# Changing a nanobody against an AraC family protein

The target is an AraC family ligand binding domain-containing protein from Bacillota.

Target sequence: MEDAYVLQLRNRNFSDFYLCFCGYAKCEPLHNFGPAVRPNYLIHLILEGKGKYIVDNNRYELEAGQGFLIEPEIQTFYEADKENPWTYLWIGFAGTRAKEYLEEIGLGNGRKTFCCSHLPELKLMLVNILKRNTYSLENEFLRQSFLYSLVP

Starting nanobody, numbered sequentially rather than by an antibody scheme: QVQLQESGGGLVQPGGSLRLSCAASGLTGRILGMGWFRQAPGKEREFVAMIDLAHGIIDYADSVKGRFTISRDNGKNTVYLQMDSLKPEDTAVYYCAAVIREGYYLRDAENVDSWGQGTQVTVSS

The predicted pose of the binder on its target:
Amino acid sequence: MEDAYVLQLRNRNFSDFYLCFCGYAKCEPLHNFGPAVRPNYLIHLILEGKGKYIVDNNRYELEAGQGFLIEPEIQTFYEADKENPWTYLWIGFAGTRAKEYLEEIGLGNGRKTFCCSHLPELKLMLVNILKRNTYSLENEFLRQSFLYSLVP
Amino acid sequence: QVQLQESGGGLVQPGGSLRLSCAASGLTGRILGMGWFRQAPGKEREFVAMIDLAHGIIDYADSVKGRFTISRDNGKNTVYLQMDSLKPEDTAVYYCAAVIREGYYLRDAENVDSWGQGTQVTVSS
């Protein structure tokens, strides 16, 4: 049974801050990725379970209600727990002001992890965005609205 | 650059099984997906299976769903294709593929960044 869904996007109307891709998956025990580098910003939000995240030689053990940031060209590693593997969603984004917006909410300058108190709301918004897989200006604005919901 | 080393091909009777392996080496830190395509004599190379290494998303061609299983070693850039219930129409050269791009356009050979040399699978009585 595939408990995962992915959306890859083409930005037509924004250059400063835009969604590139997103998805949702329940991980297998010990699913890992890295050491690796990515070309985009990427946020993971943990819905259930736990795992670890390694960046800049720092190790973080994370659980439901927390998230972690991957920055462009920074080497990272993450791994789901063996006994209680995380279920997470991920949000890939870019733009000329992405770094600035993350810094305004306290991410990116040494802070790579965070807590998210409105995670159920973000999950519902993501599910709606995943269902809207066709290109249209309306869908593009809805995706943009979702992305801005990460900033406050 | 990324180099891909395949193994595990061979001759098998209908209904039999084979397991293919592909190990990546070189500049592997940018690989985001790995998988398999195949090419039968006189036909174009076609998608078989892919796994997105970052999130574990798996995709299969309809013709192999339920019979083939793709998997990876944790902590390694090695993927496997377990092929069960093999049929004569599965006869082909199987190529390992790797991609370094974001997104999940894994069915399209044009998006493959590195290919293996291929390994022959022959299903014949």

Every structure and every effect on binding described here is a computed prediction, not a measurement.

## Design 1

We begin with I58K and G103T. The binder's Ile58, in CDR2, has no consistent partner, while the backbone of Gly103, in CDR3, hydrogen-bonds to target Gln8. Do these changes hurt or help binding relative to the starting design, our first reference?

Prediction: They hurt, badly.

No reliable complex emerges, so we have no contacts to inspect and cannot blame either change alone. The reference stays, as it will until a design improves on it.

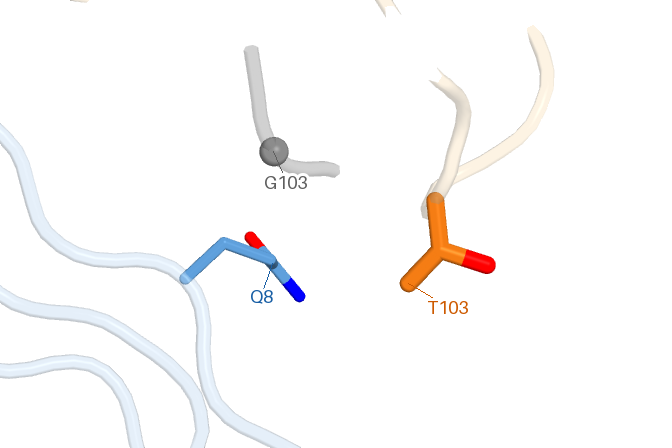
G103T overlaid on the reference pose near target Gln8, with the old residue gray, the new one orange and target residues blue. Only one of the repeated predictions is pictured each time, with dashes for its possible hydrogen bonds; the text follows the consensus of the predictions, so the two can differ.

## Design 2

Next come G29I and I57L. In CDR1, Gly29 forms a backbone-to-backbone hydrogen bond with target Val37; in CDR2, Ile57 rests against target Ala4 and Val6. Can you tell me whether affinity improves?

Prediction: No, affinity drops sharply.

The nanobody cannot be placed with confidence. Both changes alter shape at a contact, but which one matters is unresolved.

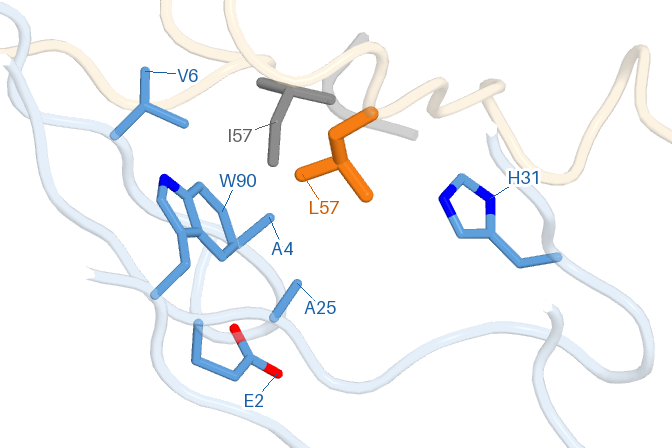
I57L near target Ala4, Val6 and Trp90.

## Design 3

Consider L53Y and Y104Q. Leu53 in CDR2 lies against target Phe33, and Tyr104 in CDR3 against target Val6. Does this design bind less or more avidly than the reference?

Prediction: Far less avidly.

The binding arrangement becomes uncertain. Tyrosine may fit poorly beside target Phe33, or glutamine may lack the nonpolar surface of the ring it replaces.

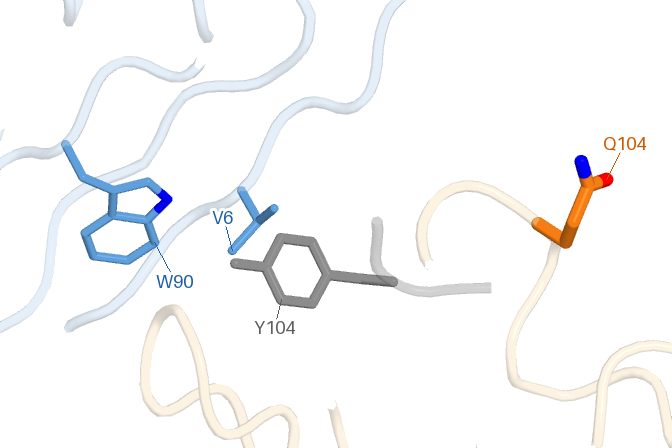
Y104Q overlaid on the reference pose, with target Val6 and Trp90.

## Design 4

Now pair I57V with G103T. The binder's Ile57 touches target Ala4 and Val6, and its Gly103 backbone bonds to target Gln8. Say whether the pair hurts or helps binding.

Prediction: It helps.

Val57 sits against target Val6 and Trp90. Thr103 only grazes target Gln8, and the binder's Glu102 loses a salt bridge to target Arg38. The smaller valine may suit this nonpolar patch, although the contacts do not clearly explain the gain. Since G103T is acceptable here, suspicion in design 1 shifts toward I58K. Both I57V and G103T carry forward in the new reference.

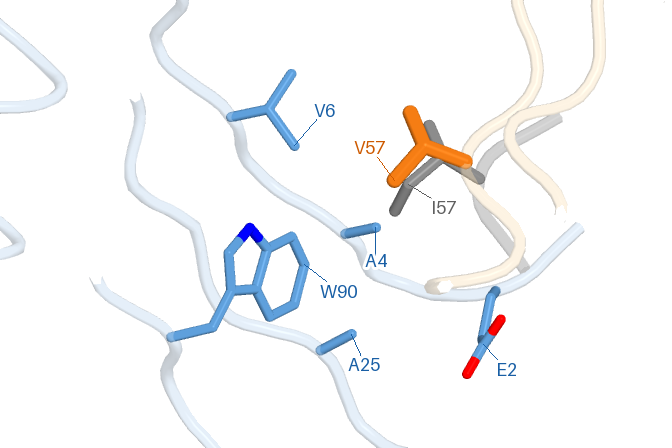
I57V near target Ala4, Val6 and Trp90.

## Design 5

Take L53M and Y104W. The binder's Leu53 contacts target Phe33, and its Tyr104 now makes a backbone hydrogen bond to target Gln8. Would you expect affinity to improve?

Prediction: No, affinity drops.

Met53 still meets target Phe33, but Trp104 only brushes target Gln8. The lost hydrogen bond may be the cost. Notice that the salt bridge from binder Glu102 to target Arg38 returns without rescuing the design.

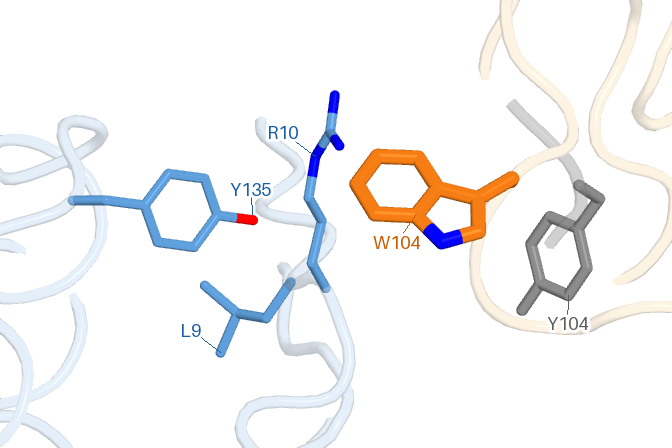
Y104W with the reference binder overlaid on the new pose, near target Leu9, Arg10 and Tyr135.

## Design 6

Here the changes are L53I and L106Y. The binder's Leu53 leans on target Phe33, whereas Leu106 in CDR3 has no regular contact. Is the target bound less or more avidly?

Prediction: Much less avidly.

There is no trustworthy structure to read. Isoleucine branches closer to the backbone than leucine and may disturb CDR2, but the new tyrosine could also be responsible.

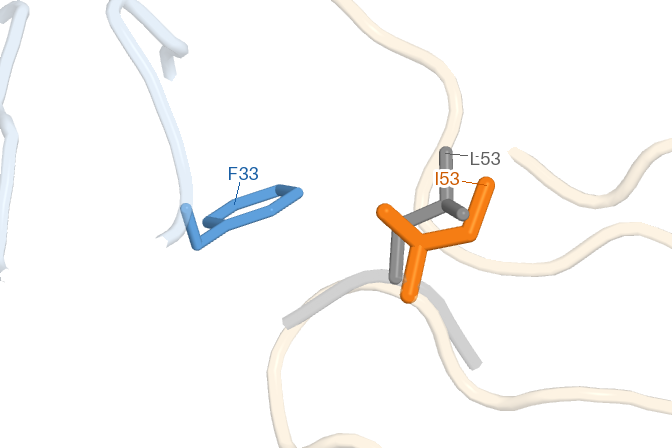
L53I beside target Phe33.

## Design 7

G56R and V57L alter neighbours in CDR2. Gly56 lightly touches target His31, and Val57 lies against target Val6 and Trp90. Do they hurt or help binding?

Prediction: They hurt greatly.

No dependable complex results. Both designs with Leu57 fare poorly, hinting that this patch prefers a side chain branched near the backbone, though each carries a second change.

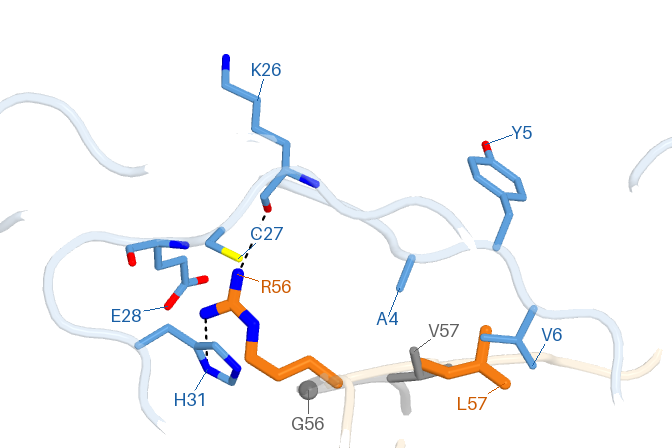
V57L and G56R near target Val6, Glu28 and His31.

## Design 8

Turn to CDR3 with Y105R and D108Y. Tyr105 skims target Gln8, and Asp108 has no lasting partner. Tell me, does affinity improve?

Prediction: No, it falls steeply.

The nanobody's placement is uncertain, and the sparse earlier contacts do not explain why. These residues may help shape the loop itself.

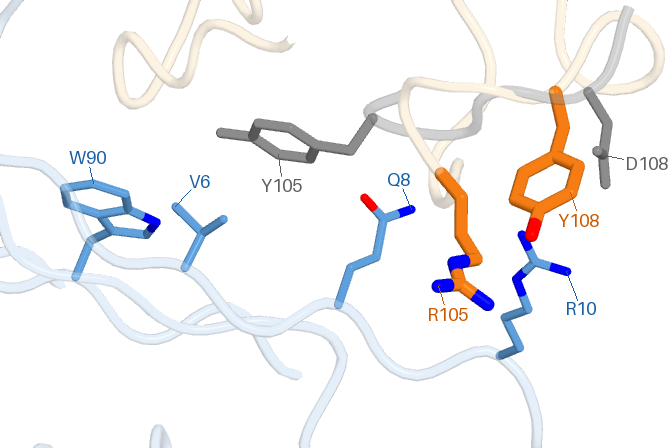
Y105R and D108Y overlaid on the reference pose, near target Gln8 and Arg10.

## Design 9

Try L32W and H55V. Leu32 in CDR1 meets target Phe33 and Arg38. His55 in CDR2 nestles among target Leu42, His44, Tyr88 and Trp90, hydrogen-bonding to that histidine. Will this design bind less or more avidly?

Prediction: Far less avidly.

No convincing arrangement appears. Valine's side chain cannot supply the hydrogen bond, and tryptophan may be too bulky; either could account for the loss.

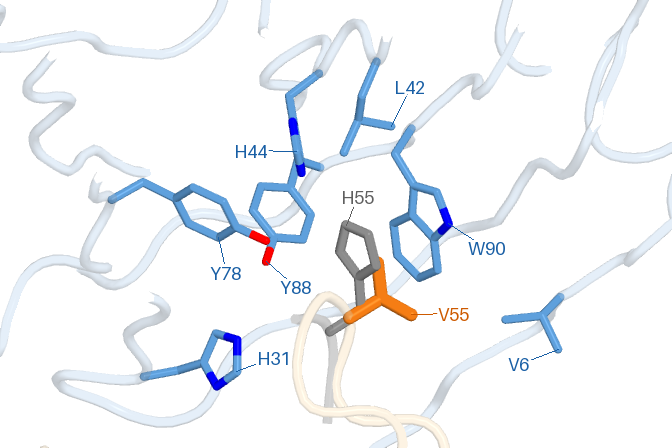
H55V overlaid on the reference pose, among target Leu42, His44, Tyr88 and Trp90.

## Design 10

What about G29F with Y105N? The binder's Gly29 bonds to the backbone of target Val37, and its Tyr105 just reaches target Gln8. Say whether this hurts or helps.

Prediction: It hurts binding severely.

Phe29 rests on target Val37 without the hydrogen bond, and Asn105 finds no consistent partner. The nanobody shifts, and its framework Gly75 loses a backbone hydrogen bond to target Asn32. Accommodating the ring may displace the binder, though Y105N could contribute.

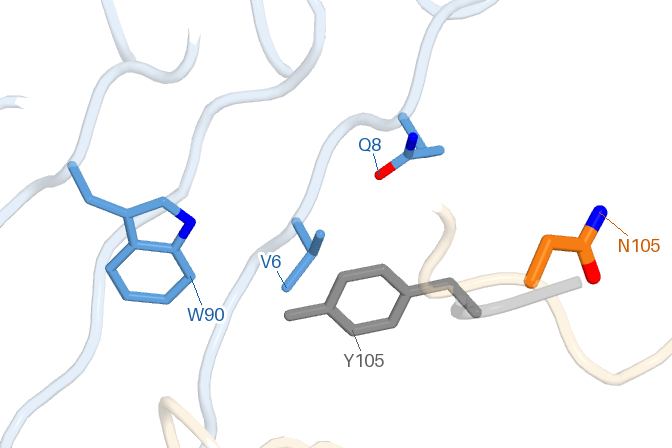
Y105N near target Val6, Gln8 and Trp90.

## Design 11

G29W and R30M both fall in CDR1. Gly29 has its backbone bond to target Val37, while Arg30 touches that valine and forms a salt bridge with target Glu73. Does affinity improve?

Prediction: No, it drops a long way.

Trp29 merely grazes target Pro35, Ala36 and Val37, and Met30 holds no steady contact. Framework Asn74 and Gly75 also lose their hydrogen bonds to target Leu30 and Asn32. This suggests that CDR1 helps position the neighbouring framework.

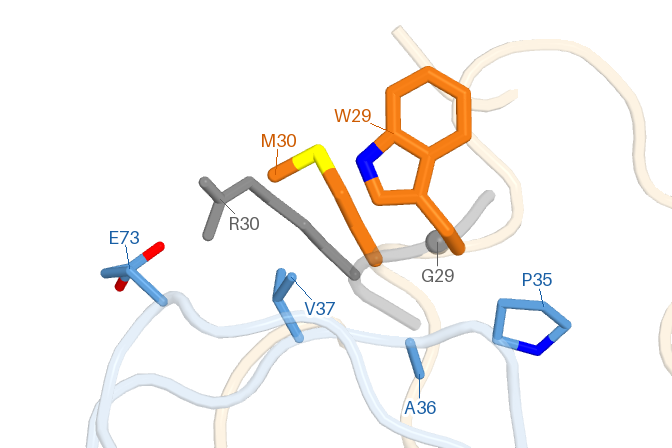
G29W and R30M near target Pro35, Ala36, Val37 and Glu73.

## Design 12

Now consider H55Y and G56R. The binder's His55 bonds to target His44 amid Leu42, Tyr88 and Trp90, and its Gly56 brushes target His31. Should we expect less or more avid binding?

Prediction: Much less avid.

The new contacts look attractive: Tyr55 keeps the bond to target His44 and the aromatic neighbours, while Arg56 lies on target His31 and forms a salt bridge with target Glu28. Elsewhere, however, binder Leu53 leaves target Phe33, binder Ala54 loses its backbone bond to target Tyr78, and binder Val57 leaves target Trp90. The larger side chains probably unseat the rest of CDR2.

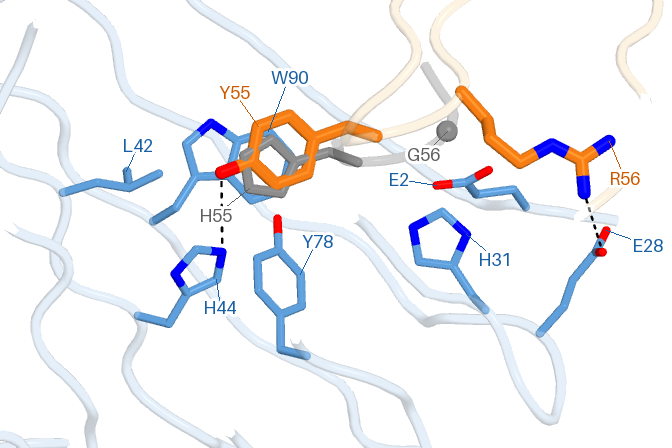
H55Y and G56R near target Glu28, His31, His44 and Trp90.

## Design 13

The next pair is H55N and E102D. The binder's His55 occupies the pocket around target His44, and Glu102 in CDR3 touches target Pro39. Do the changes hurt or help?

Prediction: They hurt binding heavily.

No well-defined complex is found. Asparagine can hydrogen-bond but may fill the pocket poorly without a ring; this design alone cannot separate that from the effect of aspartate.

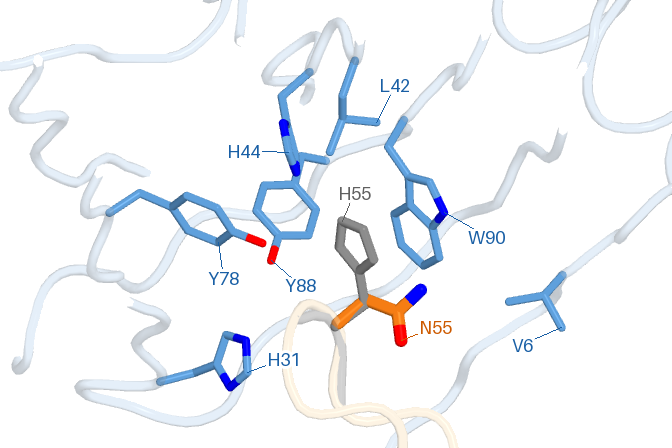
H55N overlaid on the reference pose, among target His44, Tyr88 and Trp90.

## Design 14

Combine G29L with E102D. The binder's Gly29 shares a backbone hydrogen bond with target Val37, and its Glu102 rests on target Pro39. Could you tell me whether affinity improves?

Prediction: Yes, affinity improves.

Leu29 keeps the backbone bond and adds contacts with target Pro35 and Gln75. Asp102 fits against target Phe21, Pro39 and Asn40 and forms a salt bridge with target Arg38. Leucine may add surface without the bulk of a ring or isoleucine's early branch, and the shorter acid may place its charge better. Neither earns the credit alone, but H55N now looks the likelier culprit in design 13. Both G29L and E102D join the reference.

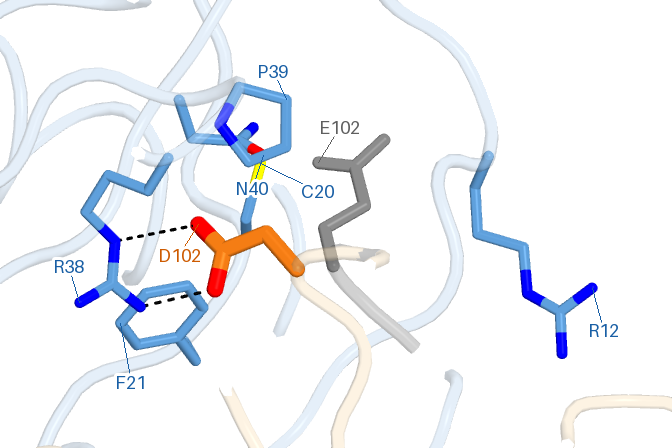
E102D near target Phe21, Arg38, Pro39 and Asn40.

## Design 15

Take R30E and H55Y. The binder's Arg30 touches target Val37 and pairs with target Glu73; its His55 bonds to target His44 beside Tyr88 and Trp90. Does this bind less or more avidly than the reference?

Prediction: Far less avidly.

The complex is too uncertain to interpret. Glu30 would plausibly repel target Glu73, and Tyr55 may crowd its pocket.

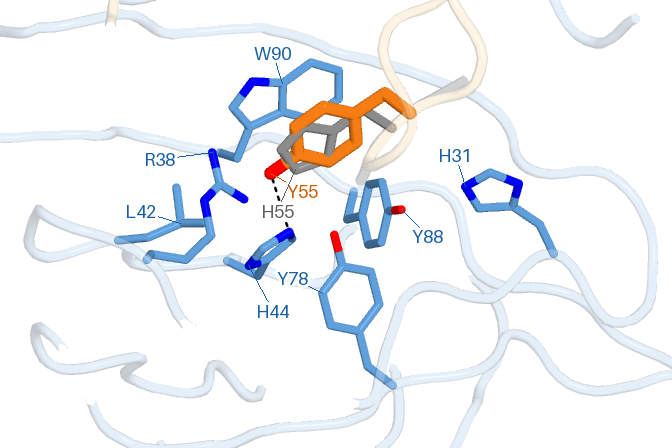
H55Y among target His44, Tyr88 and Trp90.

## Design 16

Here we have L53I and D108Y. The binder's Leu53 sits on target Phe33, and its Asp108 now faintly contacts target Arg10. Say whether they hurt or help binding.

Prediction: They hurt a great deal.

Ile53 still touches target Phe33, while Tyr108 has no regular partner. Binder Leu29 loses target Gln75, and binder Asp102 loses both target Phe21 and the salt bridge to target Arg38. The disturbance seems to spread across loops, though its source is unclear.

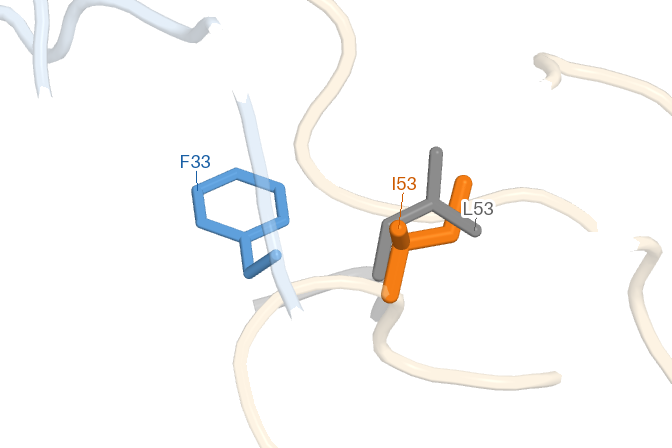
L53I next to target Phe33.

## Design 17

Consider L32P and G56L. The binder's Leu32 lies against target Phe33 and Arg38, and its Gly56 grazes target His31. Would affinity improve?

Prediction: No, it drops markedly.

No binding mode is settled. Proline could distort CDR1 while removing leucine's contacts, and position 56 may need glycine's small size and flexibility.

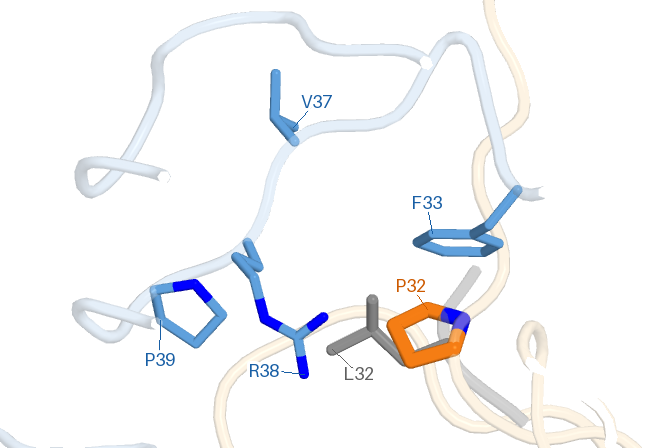
L32P overlaid on the reference pose, near target Phe33 and Arg38.

## What does this target want?

The best design by prediction is design 14, which carries G29L, I57V, E102D and G103T and has a confidently modelled interface.

Final sequence: QVQLQESGGGLVQPGGSLRLSCAASGLTLRILGMGWFRQAPGKEREFVAMIDLAHGVIDYADSVKGRFTISRDNGKNTVYLQMDSLKPEDTAVYYCAAVIRDTYYLRDAENVDSWGQGTQVTVSS

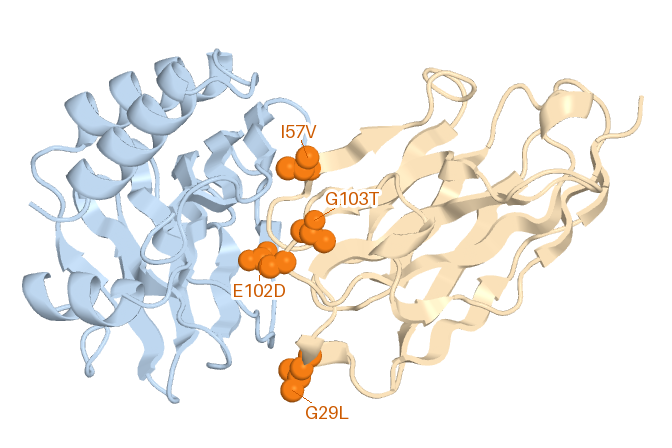
The final complex, with the target pale blue, the binder pale orange and side chains that differ from the start as orange spheres.

Because the changes came in pairs, each preference is an inference. In CDR1, the predictions favor leucine at 29, reaching target Pro35 and Gln75 while preserving the backbone bond to target Val37. They also favor arginine at 30, opposite target Glu73, and leucine at 32, against target Phe33 and Arg38.

In CDR2, they favor compact residues: Leu53 and Ala54 on target Phe33, glycine at 56, and valine at 57 on target Val6. Histidine at 55 offers both a small ring for target Tyr88 and Trp90 and a hydrogen bond for target His44. Framework Arg72, Asn74 and Gly75, never varied, add hydrogen bonds to target Leu30 and Asn32.

In CDR3, they favor a short acid at 102 near target Arg38, accept threonine at 103, and retain tyrosines at 104 and 105 around target Gln8.

The predictions argue against aromatic rings at binder position 29, losing the positive charge at 30, replacing Leu32, Leu53 or His55, enlarging Gly56, and leucine at 57. They also counsel caution with loop residues that scarcely meet the target, and favor a new contact only when the surrounding loops stay seated.